A nanobody against a bacterial four helix bundle protein

The surface our nanobody covers is a largely helical face of a bacterial four helix bundle protein. It offers glycines and alanines, some larger hydrophobic side chains, and a scattering of polar and charged ones. Every structure and outcome we discuss is a computed prediction, and none has been tested at the bench.

Here is the target: MTRLDKLRSRYLQDSLPVRLGGLAANLARVASFSKHDGHRDAVSATLQESKWFIEWIAADMGRSDSAELVRLQVRLALWQLQASKKWNDDQWRSEIAVQSEQWSQRLLKMSGLVGTVSE

And here is the starting binder: QVQLVESGGGLVQPGGSLRLSCAASGRISSNSEINWVRQPPGKGLEWVSGIFLIIGYKTYADSVEGRFTIIRDNDKKMVYLQMTSLKTEDTAVYYCARTRIGRSKMSYEGQGTQVTVSS

The predicted pose of the binder on its target:
């Protein structure tokens, strides 16, 4: 059994809200780490994991939500492909940070994990 | 501003164990992930592990899976990284950082804590 197969098994044991929350946290990580030029490898690895999470979520979503996640997955794949050439472009990283932040909020809301955010 | 301070580093032999601490100066909102990141000598920053606080969701880099455990103590505002089966490749400065859904600037506050794994 590959390490990817083990990751998938563990991820799928979690409820759909928890799986969406994990994806939201990943995209918050991408947003924050993209603001700093030293985190390219961390961002690239998180993008890859997030693409896998989307594959493992989408079949359990309604049609509209699944289509939205597929659009996100295409975006993540594009960023991953571009990272090797564009990482040192501050404008490109800022665009990733803004978009990934917006997606993380959207995914958290989609998850239904919203509770009281405490100080 | 919440400040994060790392401690607990040191010199250990291969196969040894060490527990790193990440102390927060105040309460951390539940839509945050606390991350451990490391920088090996002469290399870039590598993400190690994270815990998403709403649900206690823990994630690990492939290179540390099964050897490192991230642990949260909300009462003491502490996150720990329990490291076992240490290898020379784990030698690095270790930092903790916060990401937060929808609002994140990364909190990357401390000077880090040095872990050296050597015979």
């Amino acid at each position: 059994m590959t390490r990817l197969d083990k990751l998938r098994s563990r991820y799928l044991q979690d409820s759909l809200p928890v799986r969406l929350g994990g994806l939201a946290a990943n995209l918050a990580r991408v947003a924050s780490f993209s603001k700093h030029d030293g985190h390219r490898d961390a961002v690239s690895a998180t993008l890859q994991e997030s693409k896998w999470f989307i594959e493992w979520i989408a079949a359990d979503m309604g049609r509209s939500d699944s289509a939205e996640l597929v659009r996100l997955q295409v975006r993540l794949a594009l960023w991953q492909l571009q990272a090797s050439k564009k990482w040192n472009d501050d404008q490109w990283r800022s665009e990733i940070a803004v978009q990934s932040e917006q997606w993380s909020q959207r995914l958290l809301k989609m998850s239904g994990l919203v509770g009281t955010v405490s100080e | 501003q919440v400040q994060l301070v790392e401690s607990g580093g040191g010199l250990v032999q291969p196969g040894g164990s060490l527990r790193l601490s990440c102390a927060a100066s105040g309460r951390i909102s539940s839509n945050s992930e606390i991350n451990w990141v490391r920088q090996p000598p002469g290399k870039g920053l590598e993400w190690v592990s994270g815990i998403f606080l709403i649900i206690g969701y823990k994630t690990y880099a492939d290179s540390v899976e099964g050897r490192f455990t991230i642990i949260r103590d909300n009462d003491k505002k502490m996150v720990y990284l329990q490291m076992t089966s240490l290898k020379t490749e784990d030698t690095a400065v270790y930092y903790c950082a916060r990401t937060r859904i929808g609002r994140s600037k990364m909190s990357y506050e401390g000077q880090g804590t040095q872990v050296t794994v050597s015979s």

We number each chain sequentially, without an antibody numbering scheme. At the start, binder Glu33 forms a salt bridge with target Arg29, while binder Trp47 and Thr99 lie against that arginine and target Phe33. Binder Ile54 and Ile55 meet target Leu113. Each mutation is made in the baseline, meaning the best binder so far.

1. We begin with Ile28His, and predicted affinity goes sharply down. Ile28, in the binder's first binding loop, has no lasting contact with the target, yet with histidine there the binder cannot be placed reliably. The contacts don't explain this, though the isoleucine may support the loop's shape.

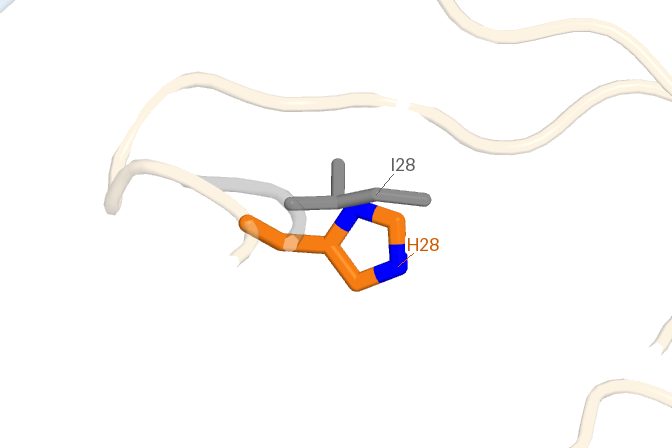
Ile28His, with the old side chain in gray and the new in orange; target residues, blue in these close-ups, are too distant to appear here. Only one of the repeated predictions is pictured each time, with dashes for its possible hydrogen bonds; the text goes by what most predictions agree on, which may be fewer bonds.

2. We evaluate Arg27Lys, which neither helps nor hurts predicted binding. In the same loop, the arginine rests against Glu119 at the very end of the target, while the lysine finds no regular partner. That contact seems dispensable, and we keep the starting design.

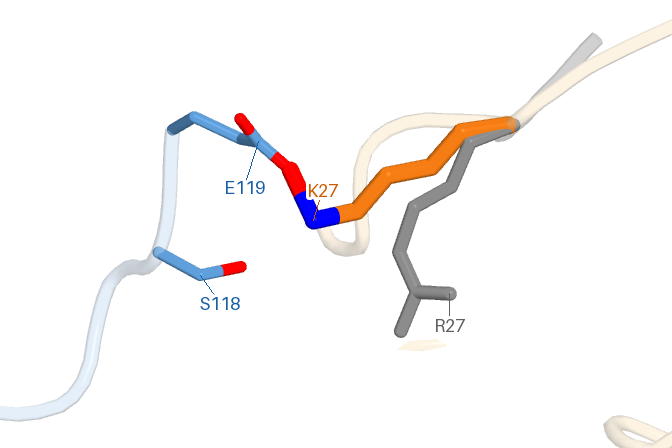
Arg27Lys beside target Ser118 and Glu119.

3. For Asn35Gln, the computed effect on binding is strongly unfavorable. Binder Asn35 only grazes target Arg29 and Phe33, and the glutamine mutant has no dependable binding position. Glutamine carries the same amide one carbon farther out, so space here may be tight.

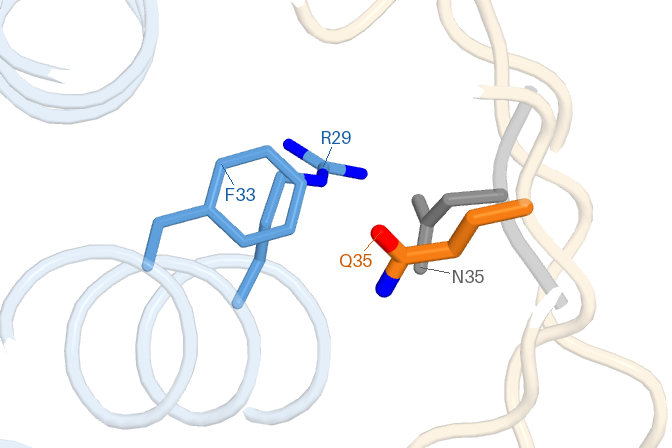
Asn35Gln with target Arg29 and Phe33.

4. Ser104Gly makes the modelled binder less sticky toward the target. This serine, in the third binding loop, brushes target Ser32, Lys35 and Glu101; glycine stays lightly in touch with Lys35 and Glu101. Binder Thr99 also loses its packing against target Arg29 and Phe33, suggesting that a more flexible backbone unsettles the loop.

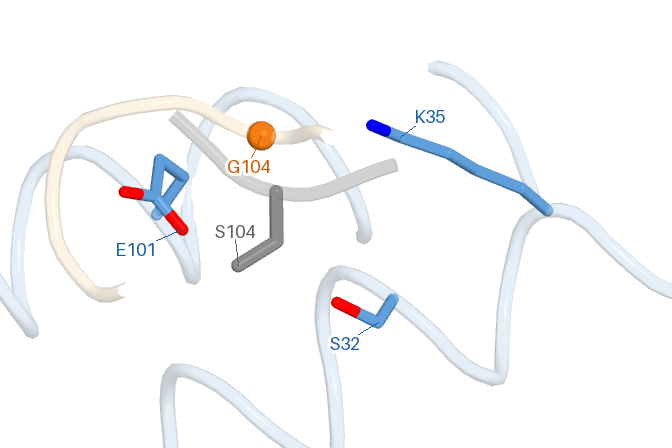
Binder Ser104Gly near target Ser32, Lys35 and Glu101.

5. With Ile54Glu, predicted affinity falls steeply. Ile54, in the binder's second loop, lies against target Leu113, whereas the glutamate mutant yields no convincing complex. A likely reason is the cost of taking a charge out of water and setting it against a hydrophobic patch.

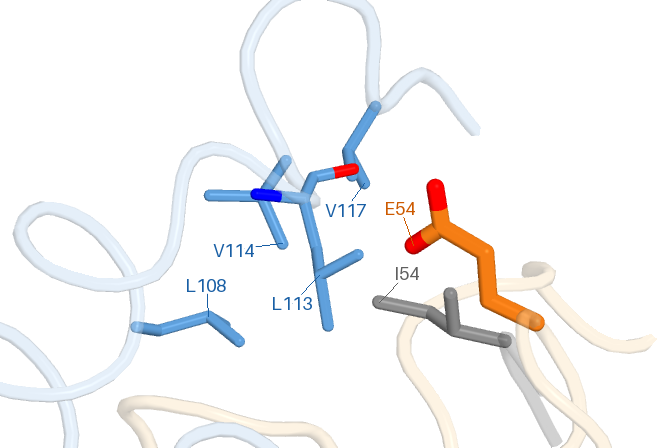
Ile54Glu with target Leu108, Leu113, Val114 and Val117.

6. Next we evaluate Tyr57Phe, which helps predicted binding. The tyrosine sits against target Gly22; phenylalanine keeps that contact and adds target Tyr11 and Phe53. Without its hydroxyl, the ring probably settles more easily among these aromatic neighbors. This mutant becomes the baseline.

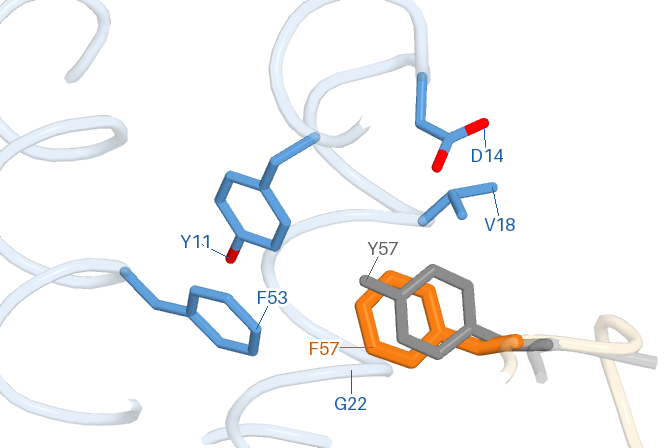
Tyr57Phe among target Tyr11, Asp14, Val18, Gly22 and Phe53.

7. The computed effect of Met106Leu on binding is favorable. Late in the third loop, methionine contacts target Phe33, and leucine covers target Ser32 as well. Its branched, less flexible side chain may fit more snugly. Nearby, the backbone of binder Gly102 gains a hydrogen bond to target Ser104, while that of binder Ser104 loses its bond to target Ser32. We carry Tyr57Phe + Met106Leu forward.

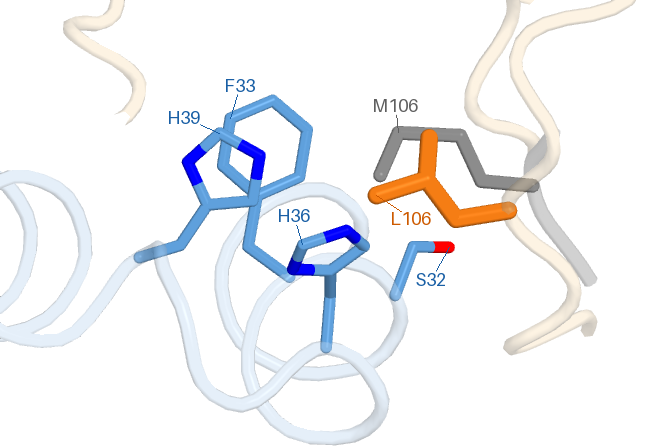
Met106Leu with target Ser32, Phe33, His36 and His39.

8. Gly102Ser leaves the binder far less sticky in the prediction. The glycine's backbone hydrogen bond to target Ser104 disappears, and serine merely skims target Glu101. Binder Ile101 picks up target Ala28, but binder Ile54, Glu65 and Ser104 lose their packing against target Leu113, Arg3 and Lys35, respectively. Such scattered changes suggest a shift of the whole binder, perhaps because the loop needs a bend that glycine makes easily.

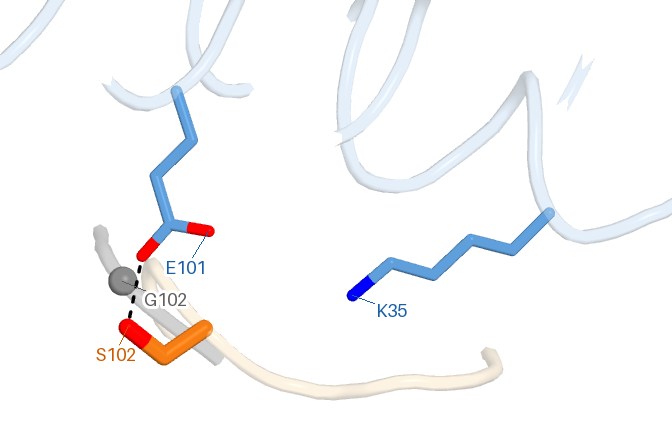
Gly102Ser near target Lys35 and Glu101, with the old binder laid onto the new pose.

9. We return to Ser104Gly on the present baseline, and predicted affinity goes down. The binder's serine now lies against target Ala31 and Lys35 and hydrogen bonds to target Lys35 and Glu101. Glycine offers only a backbone bond to target Ser32. Binder Gly102 loses its bond to target Ser104, and binder Asp62 and Glu65 lose their holds on target Arg3. The small hydroxyl side chain appears to help anchor the loop.

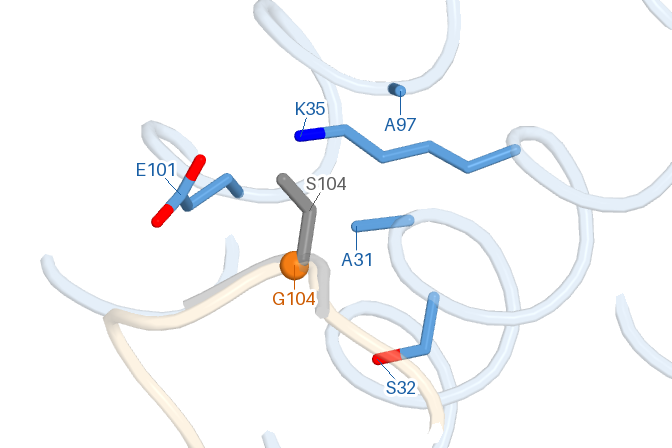
Binder Ser104Gly with target Ala31, Ser32, Lys35 and Glu101.

10. When we evaluate Lys105Glu, predicted binding is about the same. Either residue hydrogen bonds to target Ser32 through its backbone, which probably explains why even a charge reversal matters so little. The baseline keeps its lysine.

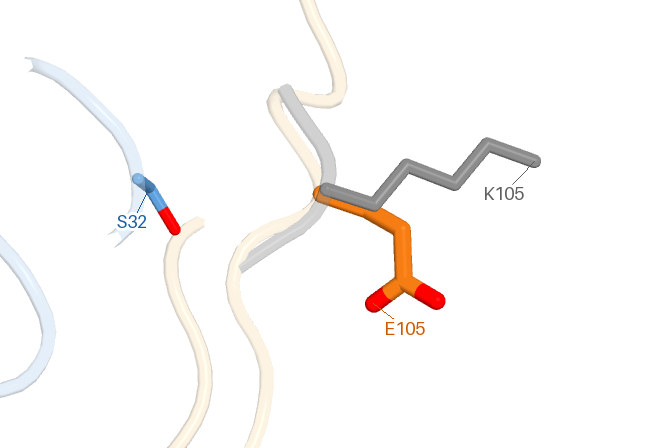
Lys105Glu beside target Ser32.

11. Thr59Ala has a strongly unfavorable effect on computed binding. The threonine, just past the second loop, hydrogen bonds to target Arg29. Alanine has no hydroxyl and makes only glancing contact with target Arg29 and Glu49. The bond from binder Gly102 to target Ser104 also goes, but depriving the arginine of a partner seems the more direct explanation.

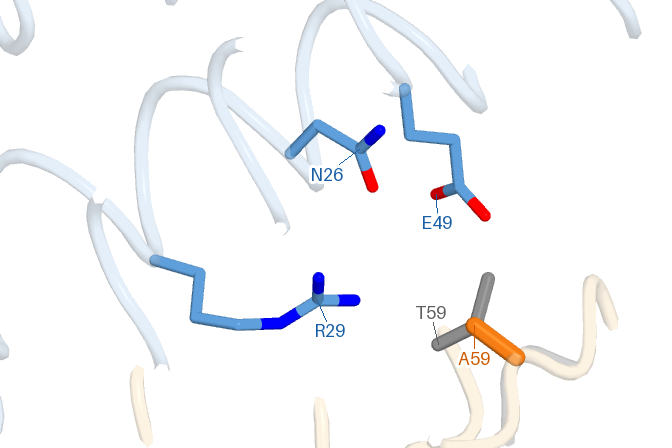
Thr59Ala with target Asn26, Arg29 and Glu49.

12. Thr99Gln is predicted to make the binder much less sticky. At the base of the third loop, threonine fits against target Arg29, Ser32 and Phe33. Glutamine keeps the arginine and hydrogen bonds to the serine, but gives up the phenylalanine. Binder Ser104 loses its packing with target Lys35 and its bond to target Glu101, and binder Gly102 loses its backbone bond. The longer side chain may push the loop out of place.

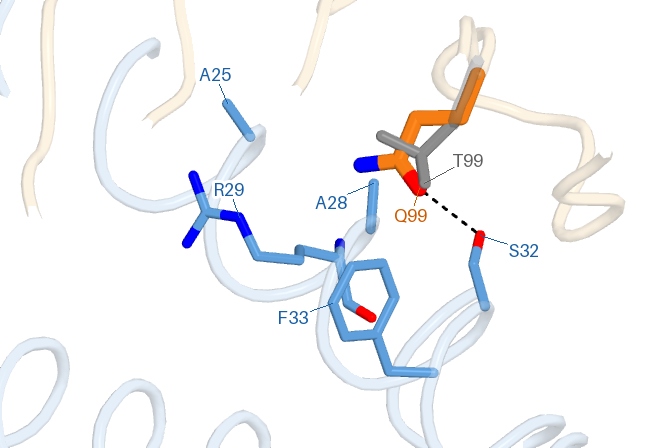
Thr99Gln among target Ala25, Ala28, Arg29, Ser32 and Phe33.

13. We revisit Asn35Gln, and predicted affinity is far down. In this baseline, the asparagine hydrogen bonds to target Arg29 and touches target Phe33. Glutamine keeps these contacts and adds packing against the arginine, although binder Gly102 loses its bond to target Ser104. The local contacts don't account for so large a drop; crowding would fit both appearances of this mutation.

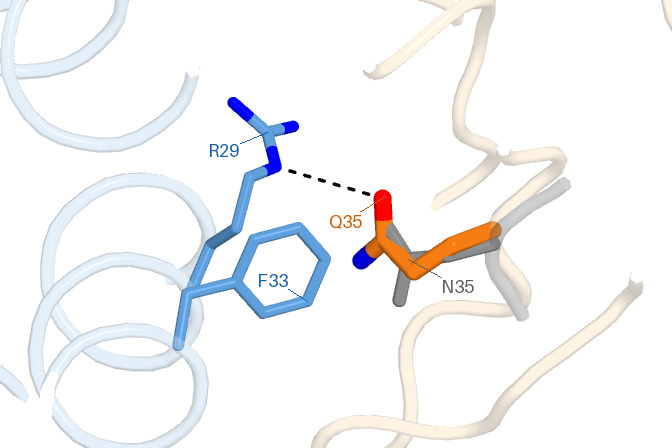
Asn35Gln beside target Arg29 and Phe33.

14. We evaluate Ser30His, which leaves predicted binding essentially unchanged, so the baseline stands. This first-loop position trades a faint contact with target Thr116 for another with target Glu119. Binder Arg103 gains a backbone bond to target Ser32, while binder Gly102 loses its bond to target Ser104. That bond is apparently replaceable or dispensable, so we should hesitate to blame earlier losses on it alone.

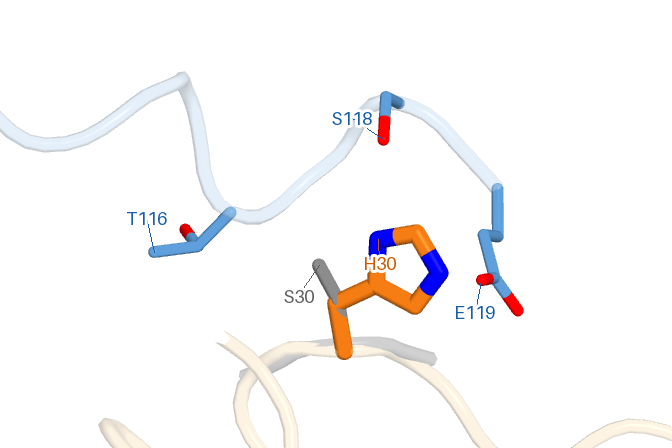
Ser30His near target Thr116, Ser118 and Glu119.

15. For Leu106Thr, the modelled effect on binding is unfavorable. Leucine's packing against target Ser32 and Phe33 gives way to hydrogen bonds with that serine, including its backbone, and binder Gly102 again loses its bond. Methionine and leucine both reach the aromatic ring, so hydrophobic cover seems worth more here than added polar contacts.

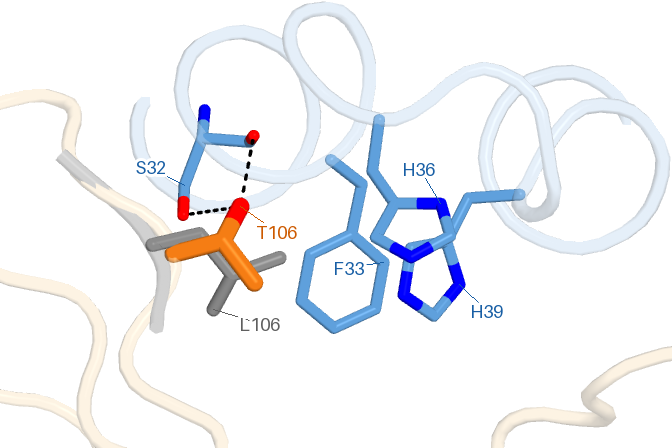
Leu106Thr with target Ser32, Phe33, His36 and His39.

16. Ile54Leu renders the modelled binder stickier toward the target. Isoleucine in this baseline contacts target Leu108 and Leu113, while leucine retains only Leu113, so the contacts don't explain the gain. Unlike glutamate, leucine keeps the site hydrophobic, and its different branching may ease the fit. It joins the baseline.

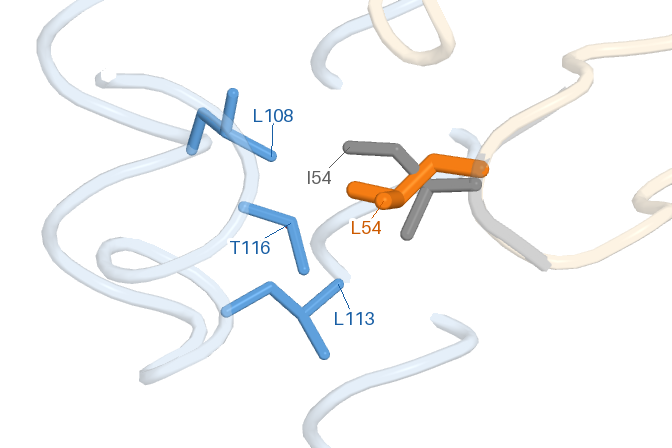
Ile54Leu beside target Leu108, Leu113 and Thr116.

17. With Glu33Asn, predicted affinity drops a long way. The binder's glutamate forms the salt bridge with target Arg29, and with the shorter, neutral asparagine no reliable bound arrangement emerges. We can infer that this charge pair helps position the binder.

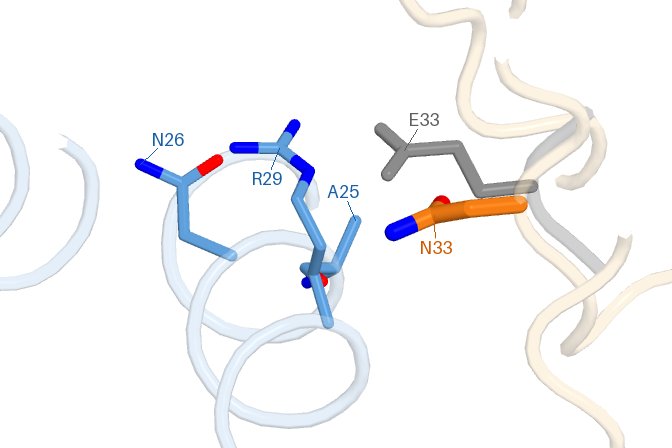
Glu33Asn laid onto the earlier design's pose, with target Ala25, Asn26 and Arg29.

18. We evaluate Ile101Met, which hurts predicted binding. From the third loop, isoleucine spans target Ala24 on one helix and target Ser104, Gln105 and Leu108 on another. Methionine keeps target Ala24 and Leu108 but exchanges the others for target Ala25 and Ala28, while binder Gly102 gains a backbone bond to target Glu101. The branched side chain may simply fill the space between the helices better.

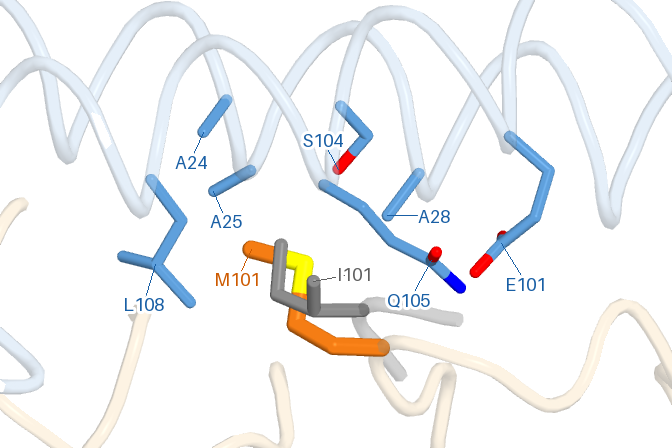
Ile101Met among target Ala24, Ala25, Ala28, Ser104, Gln105 and Leu108.

19. The computed effect of Thr59His on binding is unfavorable. Histidine gives up threonine's hydrogen bond to target Arg29, bonds to target Glu49 instead, and rests against that glutamate and target Phe53. These new contacts may explain why the setback is milder than with alanine, but both mutants point to the value of engaging the arginine.

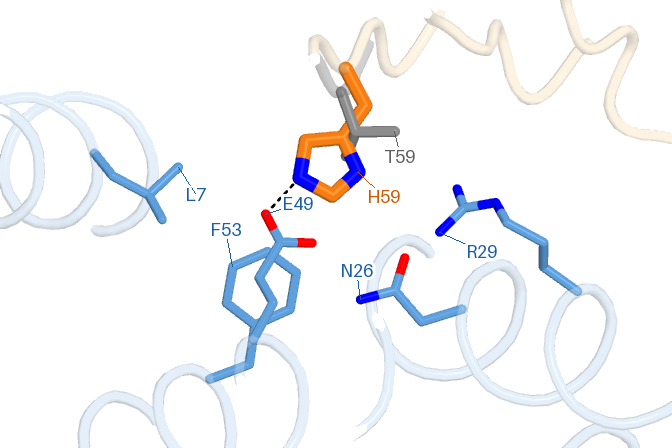
Thr59His with target Leu7, Asn26, Arg29, Glu49 and Phe53.

Our best design is therefore Ile54Leu + Tyr57Phe + Met106Leu. It is predicted to bind far better than the start, and its interface is modelled with confidence.

Here is its sequence: QVQLVESGGGLVQPGGSLRLSCAASGRISSNSEINWVRQPPGKGLEWVSGIFLLIGFKTYADSVEGRFTIIRDNDKKMVYLQMTSLKTEDTAVYYCARTRIGRSKLSYEGQGTQVTVSS

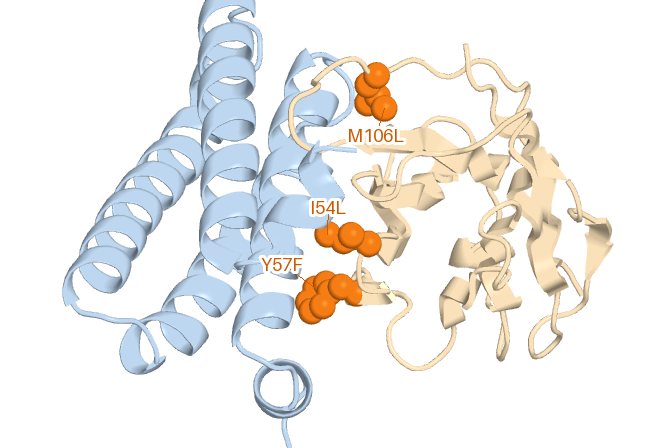
The final complex, with the target in pale blue, the binder in pale orange and the side chains of Ile54Leu + Tyr57Phe + Met106Leu as orange spheres.

So what does this target want from a binder? The predictions favor a close-fitting polar setting for target Arg29: a negative charge from binder Glu33, and compact hydrogen-bonding side chains at binder Asn35 and Thr59. Binder Trp47, which no mutant tests, joins binder Thr99 in covering that arginine and target Phe33.

Around this center, they favor hydrophobic side chains of particular shapes. Binder Phe57 meets target Tyr11 and Phe53, binder Leu106 covers target Ser32 and Phe33, binder Leu54 meets target Leu113, and binder Ile101 bridges the helices. In the binder's third loop, they also prefer glycine at 102 and serine at 104.

They argue against lengthening binder residues 35 or 99, removing the charge at 33, adding a negative charge at 54, or trading packing for hydrogen bonds at 106. Binder positions 27, 30 and 105 tolerate the mutations tried, but Ile28His cautions us that a residue with no lasting target contact can still matter greatly to predicted binding.